The target is a bacterial toxin, or possibly one domain of it.

Target sequence: MKQFKWDSTKNAWLKKNRGISFEDILLDIQNGKLLDKVETSNPEKYPGQKIFIVDHDGYCVLVPHIEIDAMIFLKTLFPSRVATKIYKSMLTTASVKKGGKGDR

Starting nanobody, numbered sequentially along the chain: DVQLVESGGGLVHPGGSLRLSCAASGRTSSLLRMGWFRQAPGKDREFVAAIGLLVDTTYYADSVQGRFTISRDNDKNSVYLQMNSLKPEDTAVYYCAASRNSVRPERPSWYDYWGRGTQVTVSS

Here is the predicted structure of the unmutated complex.
């Protein structure tokens, strides 16, 4: 199993400002919600960076990271409308509950 | 660009054990999950077990839960299937499979790469 690490100040900022933490991402990965791992589209700006495409509650979250040996350093995360469209067939289908959440 | 090679199949009496291995080679850095499927003569290919390659989450078909254990080497792209308490209904060709995603581990259509298979026969 790879070791996941991140900046604790950045993680706190993400929790506060985006409502998603790196711990949420690890849980998603553990639950089979990792849709893809892709290279950065801008390797000149972000050398060696890869991106996890993660299904978080039916919406794609992109997670830039760097892999060094057995360590993965998570840099940030952001939701993506474009990725949500591209990966739509892989996303979790919302369940209907009593008092449900509505369509997704 | 990814090759999967199974080994460890054979003939065994009911109640016996076997250990299958699958070695992945080629462009393995994109793989996120590996698993095992099986196909008995005249039947559809069925899910057996899967394991995540970043986080070692394991999944098992109900029919093998508690009898089979999937595992992997951290330093290699190899997975193993320890099969205990084997029954005649476990007789099948066992296929290793690998995926560039970690969704729906029981669905063969979500796996990108497949091995050629290894025969397991459980008989008196």
């Amino acid at each position: 199993m790879k070791q996941f690490k991140w900046d604790s100040t950045k993680n706190a900022w993400l929790k506060k400002n985006r409502g998603i933490s790196f711990e949420d991402i690890l849980l998603d990965i553990q639950n089979g919600k990792l849709l893809d791992k892709v290279e950065t589209s801008n390797p000149e700006k972000y050398p060696g960076q890869k991106i996890f495409i993660v299904d978080h509650d039916g919406y794609c979250v992109l997670v830039p990271h760097i892999e060094i040996d057995a360590m993965i350093f998570l840099k940030t995360l952001f939701p993506s409308r474009v990725a949500t469209k591209i990966y739509k067939s892989m996303l979790t289908t919302a369940s209907v509950k009593k008092g449900g959440k509505g369509d997704r | 660009d990814v090759q999967l090679v199974e080994s460890g199949g054979g003939l065994v009496h009911p109640g016996g054990s076997l250990r299958l291995s699958c070695a992945a080679s080629g462009r393995t850095s994109s793989l996120l999950r590996m698993g095992w499927f099986r196909q008995a003569p005249g039947k559809d290919r069925e899910f057996v077990a899967a394991i995540g390659l970043l986080v070692d989450t394991t999944y098992y078909a109900d029919s093998v839960q508690g009898r089979f254990t999937i595992s992997r080497d951290n330093d290699k792209n190899s997975v193993y299937l320890q099969m205990n308490s084997l029954k005649p209904e476990d007789t099948a060709v066992y296929y290793c499979a690998a995926s560039r995603n970690s969704v729906r581990p029981e669905r063969p259509s979500w796996y990108d790469y497949w091995g050629r298979g290894t025969q397991v026969t459980v008989s008196s």

Every structure and every verdict on binding here comes from computation, and none from experiment.

## Phenylalanine at 32

Briefly, what does changing the nanobody's Leu32 to Phe do for binding? It impairs predicted binding severely. Leu32, in CDR1, rests against the target's Leu34 and Asp36, and with Phe there the complex has no reliable modelled arrangement. A rigid aromatic ring may be too bulky for a space that leucine fits. Leu32 stays.

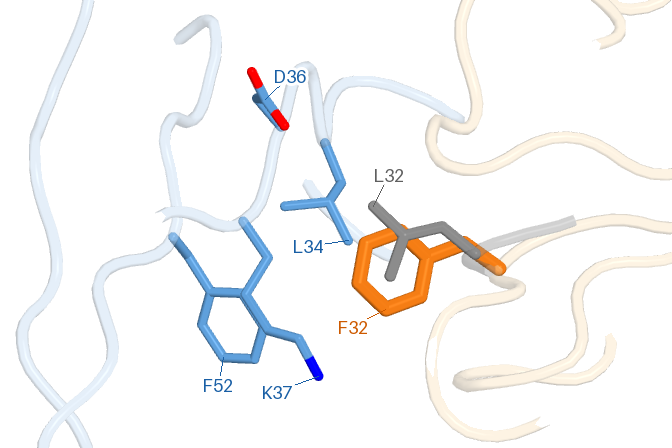
Leu32 to Phe near the target's Leu34, Asp36, Lys37 and Phe52, with the old side chain gray, the new one orange and target residues blue. Here and below, any dashes link polar atoms that lie close in one sampled model; a bond that most other predictions lack is treated as absent in the text.

## Phenylalanine at 100

Is the Arg100 to Phe candidate going to bind the target worse? Yes, it is predicted to. Arg100, in CDR3, only grazes the target's Leu35 and Asp36, yet the candidate cannot be placed with confidence. A positive charge near the acidic Asp36 may be useful even without close contact, so the working design keeps its arginine.

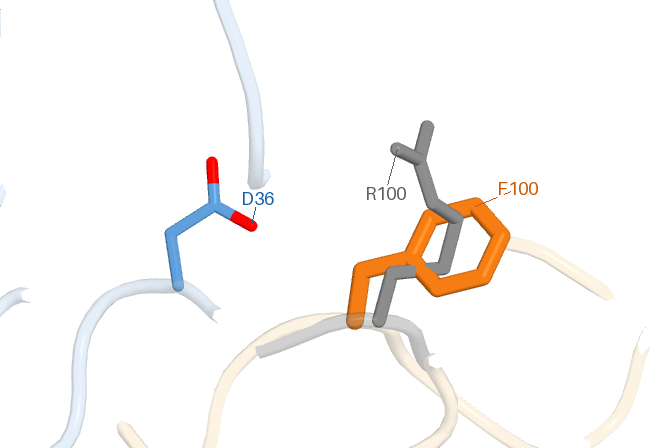
Arg100 to Phe, shown with the target's Asp36.

## Isoleucine at 57

What does Thr57 to Ile do to the strength of the complex? It weakens the modelled complex. Thr57, in CDR2, hydrogen-bonds to the backbone of the target's Gln30. Isoleucine is branched like threonine but lacks the hydroxyl needed for that bond, which may be why no dependable binding position emerges. Thr57 remains.

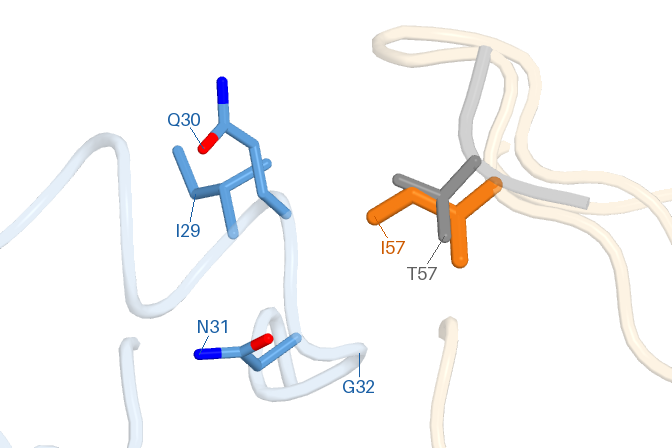
Thr57 to Ile beside the target's Ile29, Gln30, Asn31 and Gly32.

## Methionine at 102

Is binding worse or better with Ser102 to Met? Neither, as the prediction is about unchanged. Ser102, in CDR3, bonds to the backbone of the target's Leu34 through both its side chain and its own backbone. Methionine keeps the backbone bond and trades the other for packing against the target's Gly32 and Leu34, while the nanobody's Arg100 gains a salt bridge to Asp36. Gains and losses seem to cancel, and serine stays.

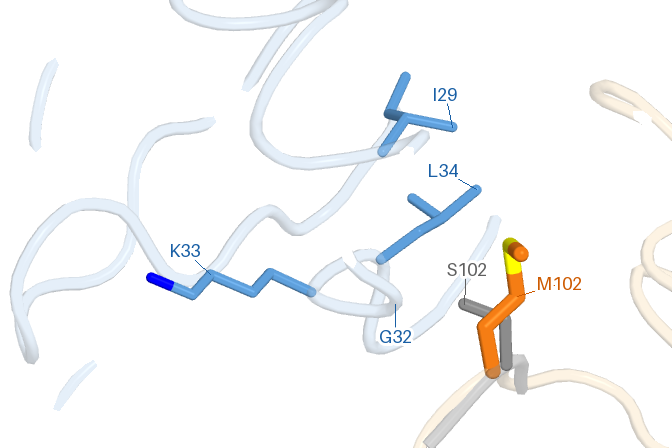
Ser102 to Met with the target's Ile29, Gly32, Lys33 and Leu34.

## A pair at 29 and 54

How about Ser29 to Ala together with Leu54 to Ile? The pair improves predicted binding. In CDR1, Ala29 preserves serine's hydrogen bond to the target's Lys37, since it comes from the nanobody's backbone. In CDR2, Leu54 has a backbone bond with the target's Lys2 and leans on its Phe52. Ile54 gives up that bond but packs against Phe4 and Leu34 as well as Phe52.

Wider hydrophobic contact could explain the gain, though this candidate alone cannot divide the credit. Both replacements enter the working design.

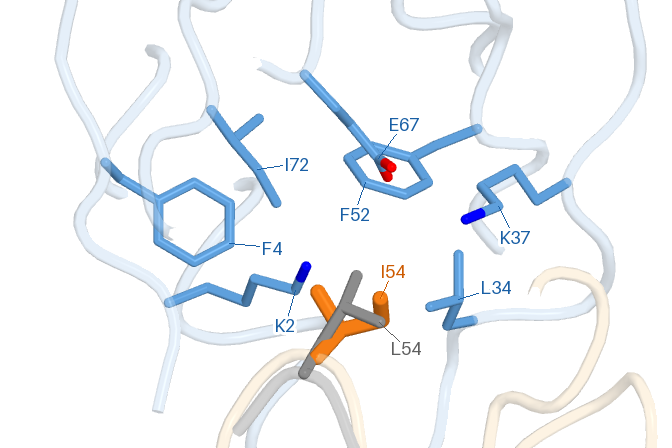
Leu54 to Ile among target residues including Lys2, Phe4, Leu34 and Phe52.

## Leucine at 54

Will Ile54 to Leu, with Ala29 retained, bind worse? Yes, according to the prediction. Leucine recovers the backbone bond with the target's Lys2 and still meets Leu34 and Phe52, but loses Phe4. In this setting, isoleucine's reach to that ring appears to be worth more than the bond. Ile54 stays.

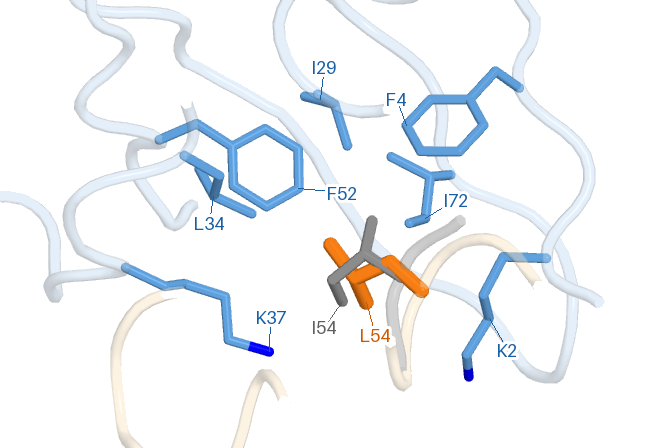
Ile54 to Leu with target residues including Lys2, Phe4, Leu34 and Phe52.

## Leucines at 54 and 107

What do Ile54 to Leu and Arg107 to Leu jointly do to the complex? They are expected to weaken it greatly. Ile54's packing against the target's Phe4, Leu34 and Phe52 gives way to an uncertain arrangement. The drop is larger than with Leu54 alone, suggesting that losing Arg107 adds to the damage. That CDR3 residue has no lasting contact with the target, so the contacts do not say why. Neither replacement is kept.

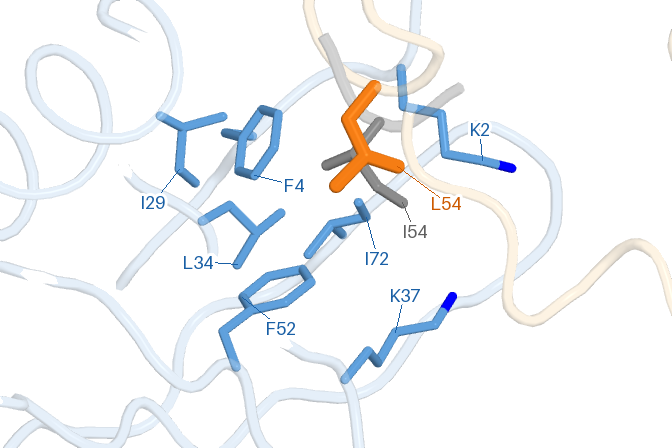
Ile54 to Leu in the double replacement, near target residues including Phe4, Leu34 and Phe52.

## Leucine at 52

Is binding worse or better with the nanobody's Gly52 to Leu? It is predicted to be much better. This CDR2 glycine makes no persistent target contact, and leucine only brushes the target's Ile29, Gln30 and Gly32.

More happens elsewhere. The nanobody's Ile54 gains a backbone bond with the target's Lys2, though it loses its packing on Leu34. In CDR3, Ser102 and Arg104 gain hydrogen bonds to the backbones of the target's Gly32 and Ser89, respectively. Leucine may therefore work by settling the binding loops into a better fit. It joins the working design.

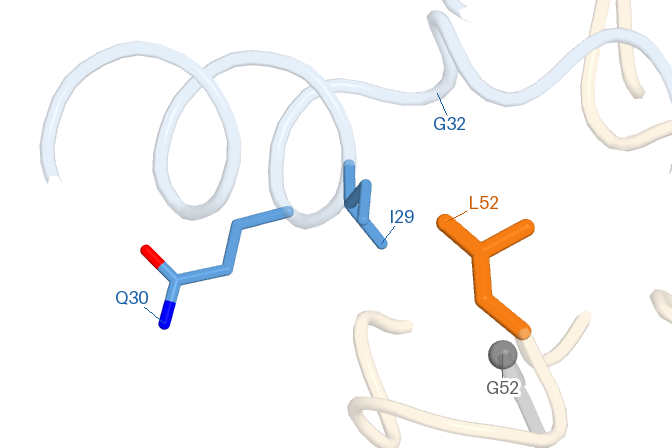
Gly52 to Leu facing the target's Ile29, Gln30 and Gly32.

## A pair at 101 and 104

Briefly, Asn101 to Ala plus Arg104 to Glu, and binding? They sharply impair it in the prediction. In CDR3, Asn101 lies against the target's Leu35 and Met90, while alanine reaches only Leu35. Arg104 packs against Met90 and bonds to the backbone of Ser89, whereas glutamate holds no steady contact and cannot donate a hydrogen bond to a backbone carbonyl.

Both positions let go of Met90, a plausible cause, but their shares cannot be separated. The pair is dropped.

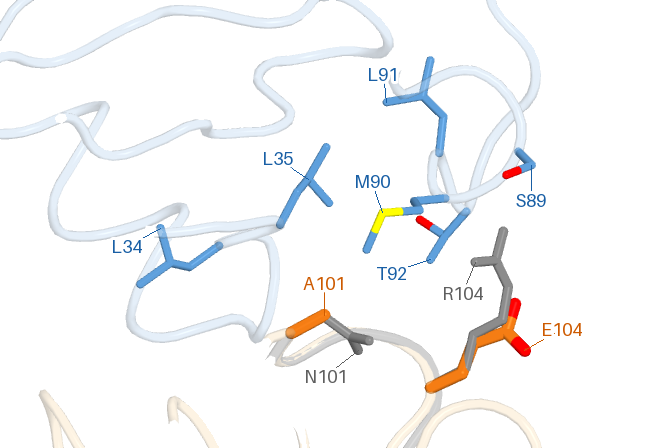
Asn101 to Ala and Arg104 to Glu near target residues including Leu35, Ser89 and Met90.

## Leucine at 54 alongside Leu52

With Leu52 now in the nanobody, is the Ile54 to Leu candidate going to bind worse? No, it is predicted to bind better. Both residues make the backbone bond with the target's Lys2 and touch its Phe52. Leucine gives up Phe4 but adds packing against Lys2 and Ile72.

The same replacement was unfavorable when the nanobody had Gly52, so the preferred shape at 54 evidently depends on its neighbor, perhaps through how the loop sits. Leu54 is carried forward.

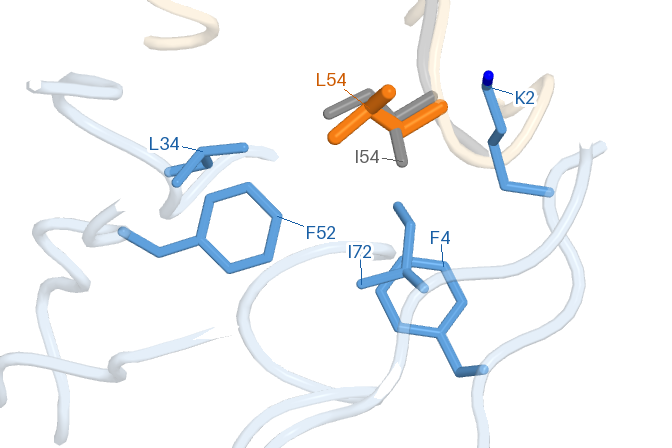
Ile54 to Leu with the target's Lys2, Phe4, Leu34, Phe52 and Ile72.

## Methionine at 52

What does the nanobody's Leu52 to Met do to the strength of the complex? It weakens the computed complex substantially. Leucine lightly touches the target's Ile29, Gln30 and Gly32. Methionine packs against Gly32 alone, and the nanobody's Ser102 loses its hydrogen bond to that residue. A flexible, unbranched chain may support the surrounding loops less well than leucine does. Leu52 stays.

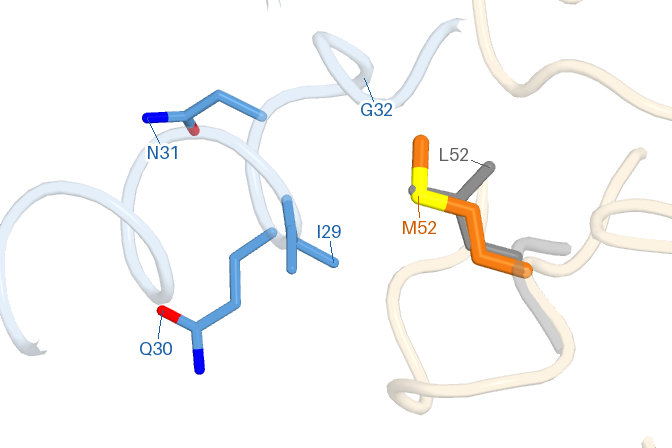
Leu52 to Met beside the target's Ile29, Gln30, Asn31 and Gly32.

## A pair at 59 and 102

Is binding worse or better with Tyr59 to Ser and Ser102 to Leu? Far worse, the prediction says, with no trustworthy placement on the target. Tyr59, in CDR2, skims the target's Gln30, Asn31 and Gly32. Ser102 now bonds to the backbones of both Gly32 and Leu34, which leucine's side chain cannot do.

Methionine was tolerated at 102 in an earlier design, however, so the lost hydroxyl need not be the cause. Leucine's shape or the missing tyrosine ring could also matter. Neither replacement is adopted.

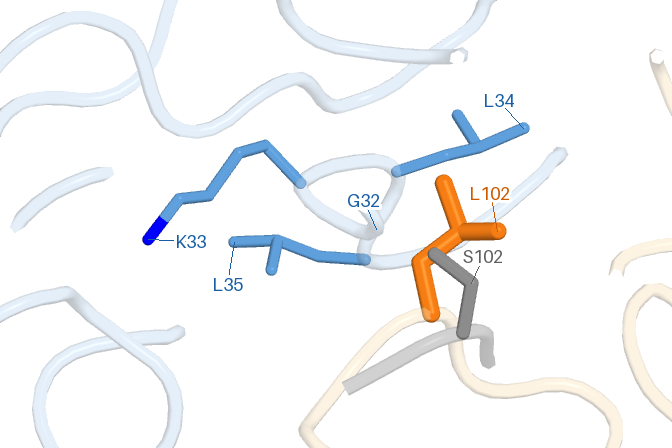
Ser102 to Leu, with the candidate laid onto the earlier design's pose, near the target's Gly32, Lys33, Leu34 and Leu35.

## A pair at 56 and 59

What about Asp56 to Gly combined with Tyr59 to Val? They impair predicted binding badly and leave the docking uncertain. Asp56, in CDR2, packs against the target's Met1 and bonds to its backbone. Glycine removes that side chain and may loosen the loop, while valine removes the ring near the target's Gln30 to Gly32. Either could be responsible, and both original residues stay.

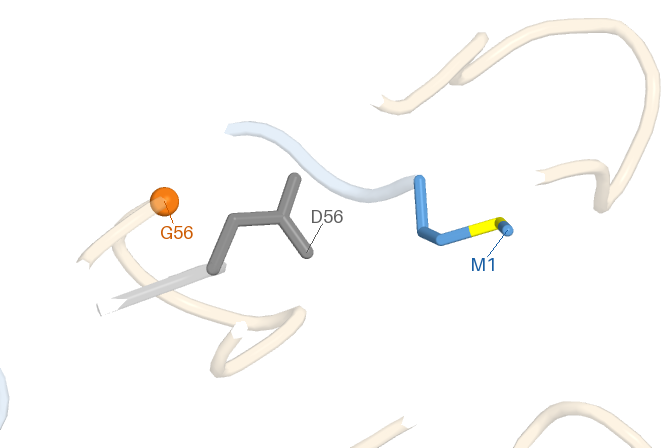
Asp56 to Gly next to the target's Met1.

## Isoleucine at 104

Is the Arg104 to Ile candidate going to bind worse? Yes, it is expected to bind far worse. In the working design, Arg104 lies along the target's Met90 and hydrogen-bonds to the backbones of Ser89, Met90 and Leu91. With isoleucine, no convincing complex emerges. Like the glutamate tried earlier, it lacks arginine's reach and hydrogen-bond donors, which this helix end appears to need. Arg104 is retained.

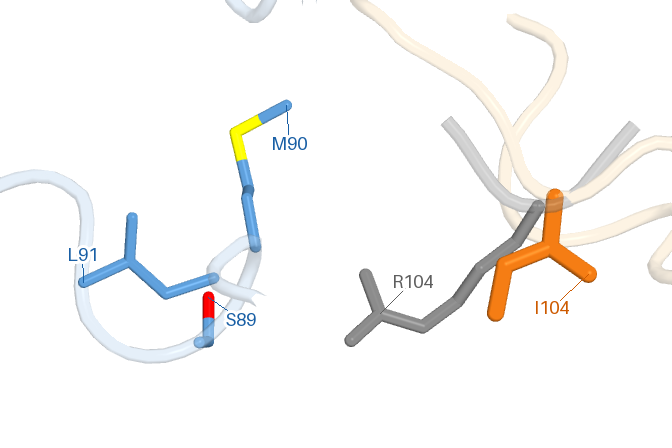
Arg104 to Ile, with the candidate laid onto the earlier design's pose, beside the target's Ser89, Met90 and Leu91.

## Glutamine at 101

What does Asn101 to Gln do to the strength of the complex? It brings a large predicted weakening. Glutamine packs against the target's Leu35 and Met90 just as asparagine does, and the nanobody's Arg100 even gains a salt bridge with Asp36. The contacts do not explain the loss, though the extra carbon might strain a close fit. Asn101 stays.

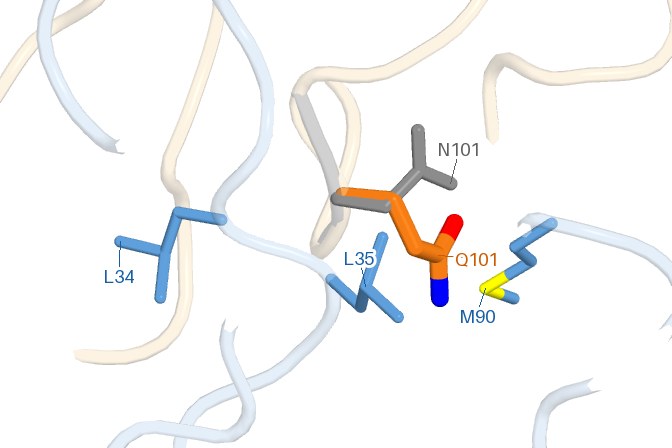
Asn101 to Gln with the target's Leu34, Leu35 and Met90.

## Leucine at 55

Is binding worse or better with Val55 to Leu? Much worse, as modelled. Val55, in CDR2, nestles against the target's Phe4, Ile29 and Gln30. Leucine keeps these contacts and adds Met1, but its neighbors pay. Leu54 stops packing against the target's Lys2 and Ile72, and Asp56 loses its hydrogen bond to Met1. The larger side chain probably nudges the loop out of place, so valine remains.

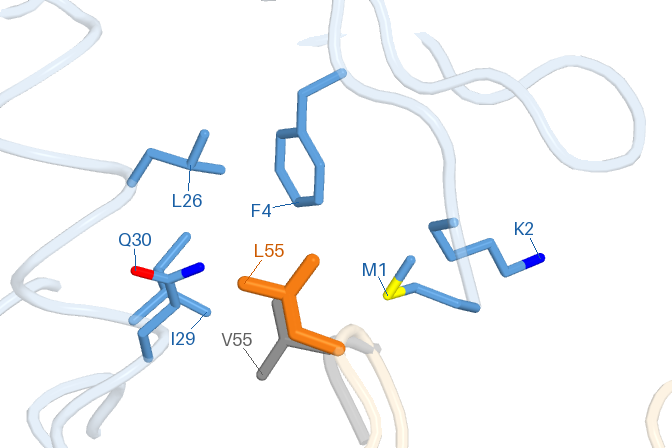
Val55 to Leu among the target's Met1, Lys2, Phe4, Leu26, Ile29 and Gln30.

## What this target wants

The best design carries Ser29 to Ala and Gly52 to Leu, with position 54 back at its original leucine. It is predicted to bind far better than the starting nanobody, with a confidently modelled interface.

Its sequence is: DVQLVESGGGLVHPGGSLRLSCAASGRTASLLRMGWFRQAPGKDREFVAAILLLVDTTYYADSVQGRFTISRDNDKNSVYLQMNSLKPEDTAVYYCAASRNSVRPERPSWYDYWGRGTQVTVSS

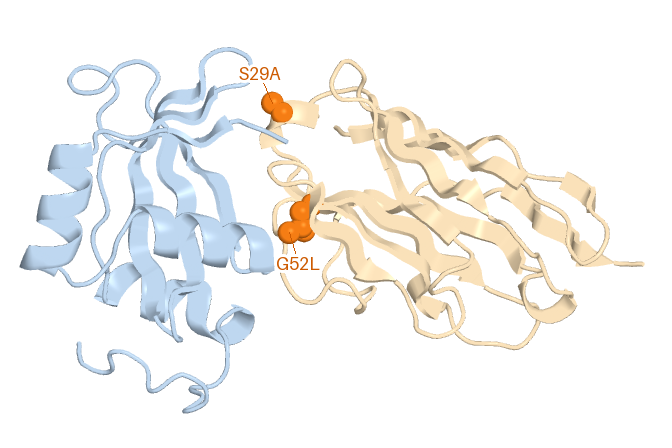
The whole final complex, with the target pale blue, the nanobody pale orange and the side chains that differ from the start as orange spheres.

In CDR2, the predictions favor closely fitted aliphatic side chains. These are leucine at 52, valine at 55 against the target's Phe4 and Ile29, and, once Leu52 is present, leucine at 54 against the target's Phe52 and Ile72. Beside them, Asp56 and Thr57 supply hydrogen bonds to the target's backbone.

In CDR3, they favor the short amide of Asn101 and the long, hydrogen-bond-donating Arg104, which join Trp110 around the target's Met90. Ser102 bonds to the backbone at the target's Gly32 and Leu34, and Arg100 is preferred over phenylalanine near Asp36. In CDR1, Leu32 covers the target's Leu34 and Asp36, and alanine suffices at 29, where the backbone makes the bond.

The predictions argue against extra bulk at nanobody positions 32, 55 and 101, methionine at 52, and nonpolar substitutes for Thr57 or Arg104. Tyr59 and Arg107 were changed only in pairs, but those results advise caution. Above all, the predictions favor side chains that leave their neighbors' contacts intact, since a new contact can come with a weaker modelled complex.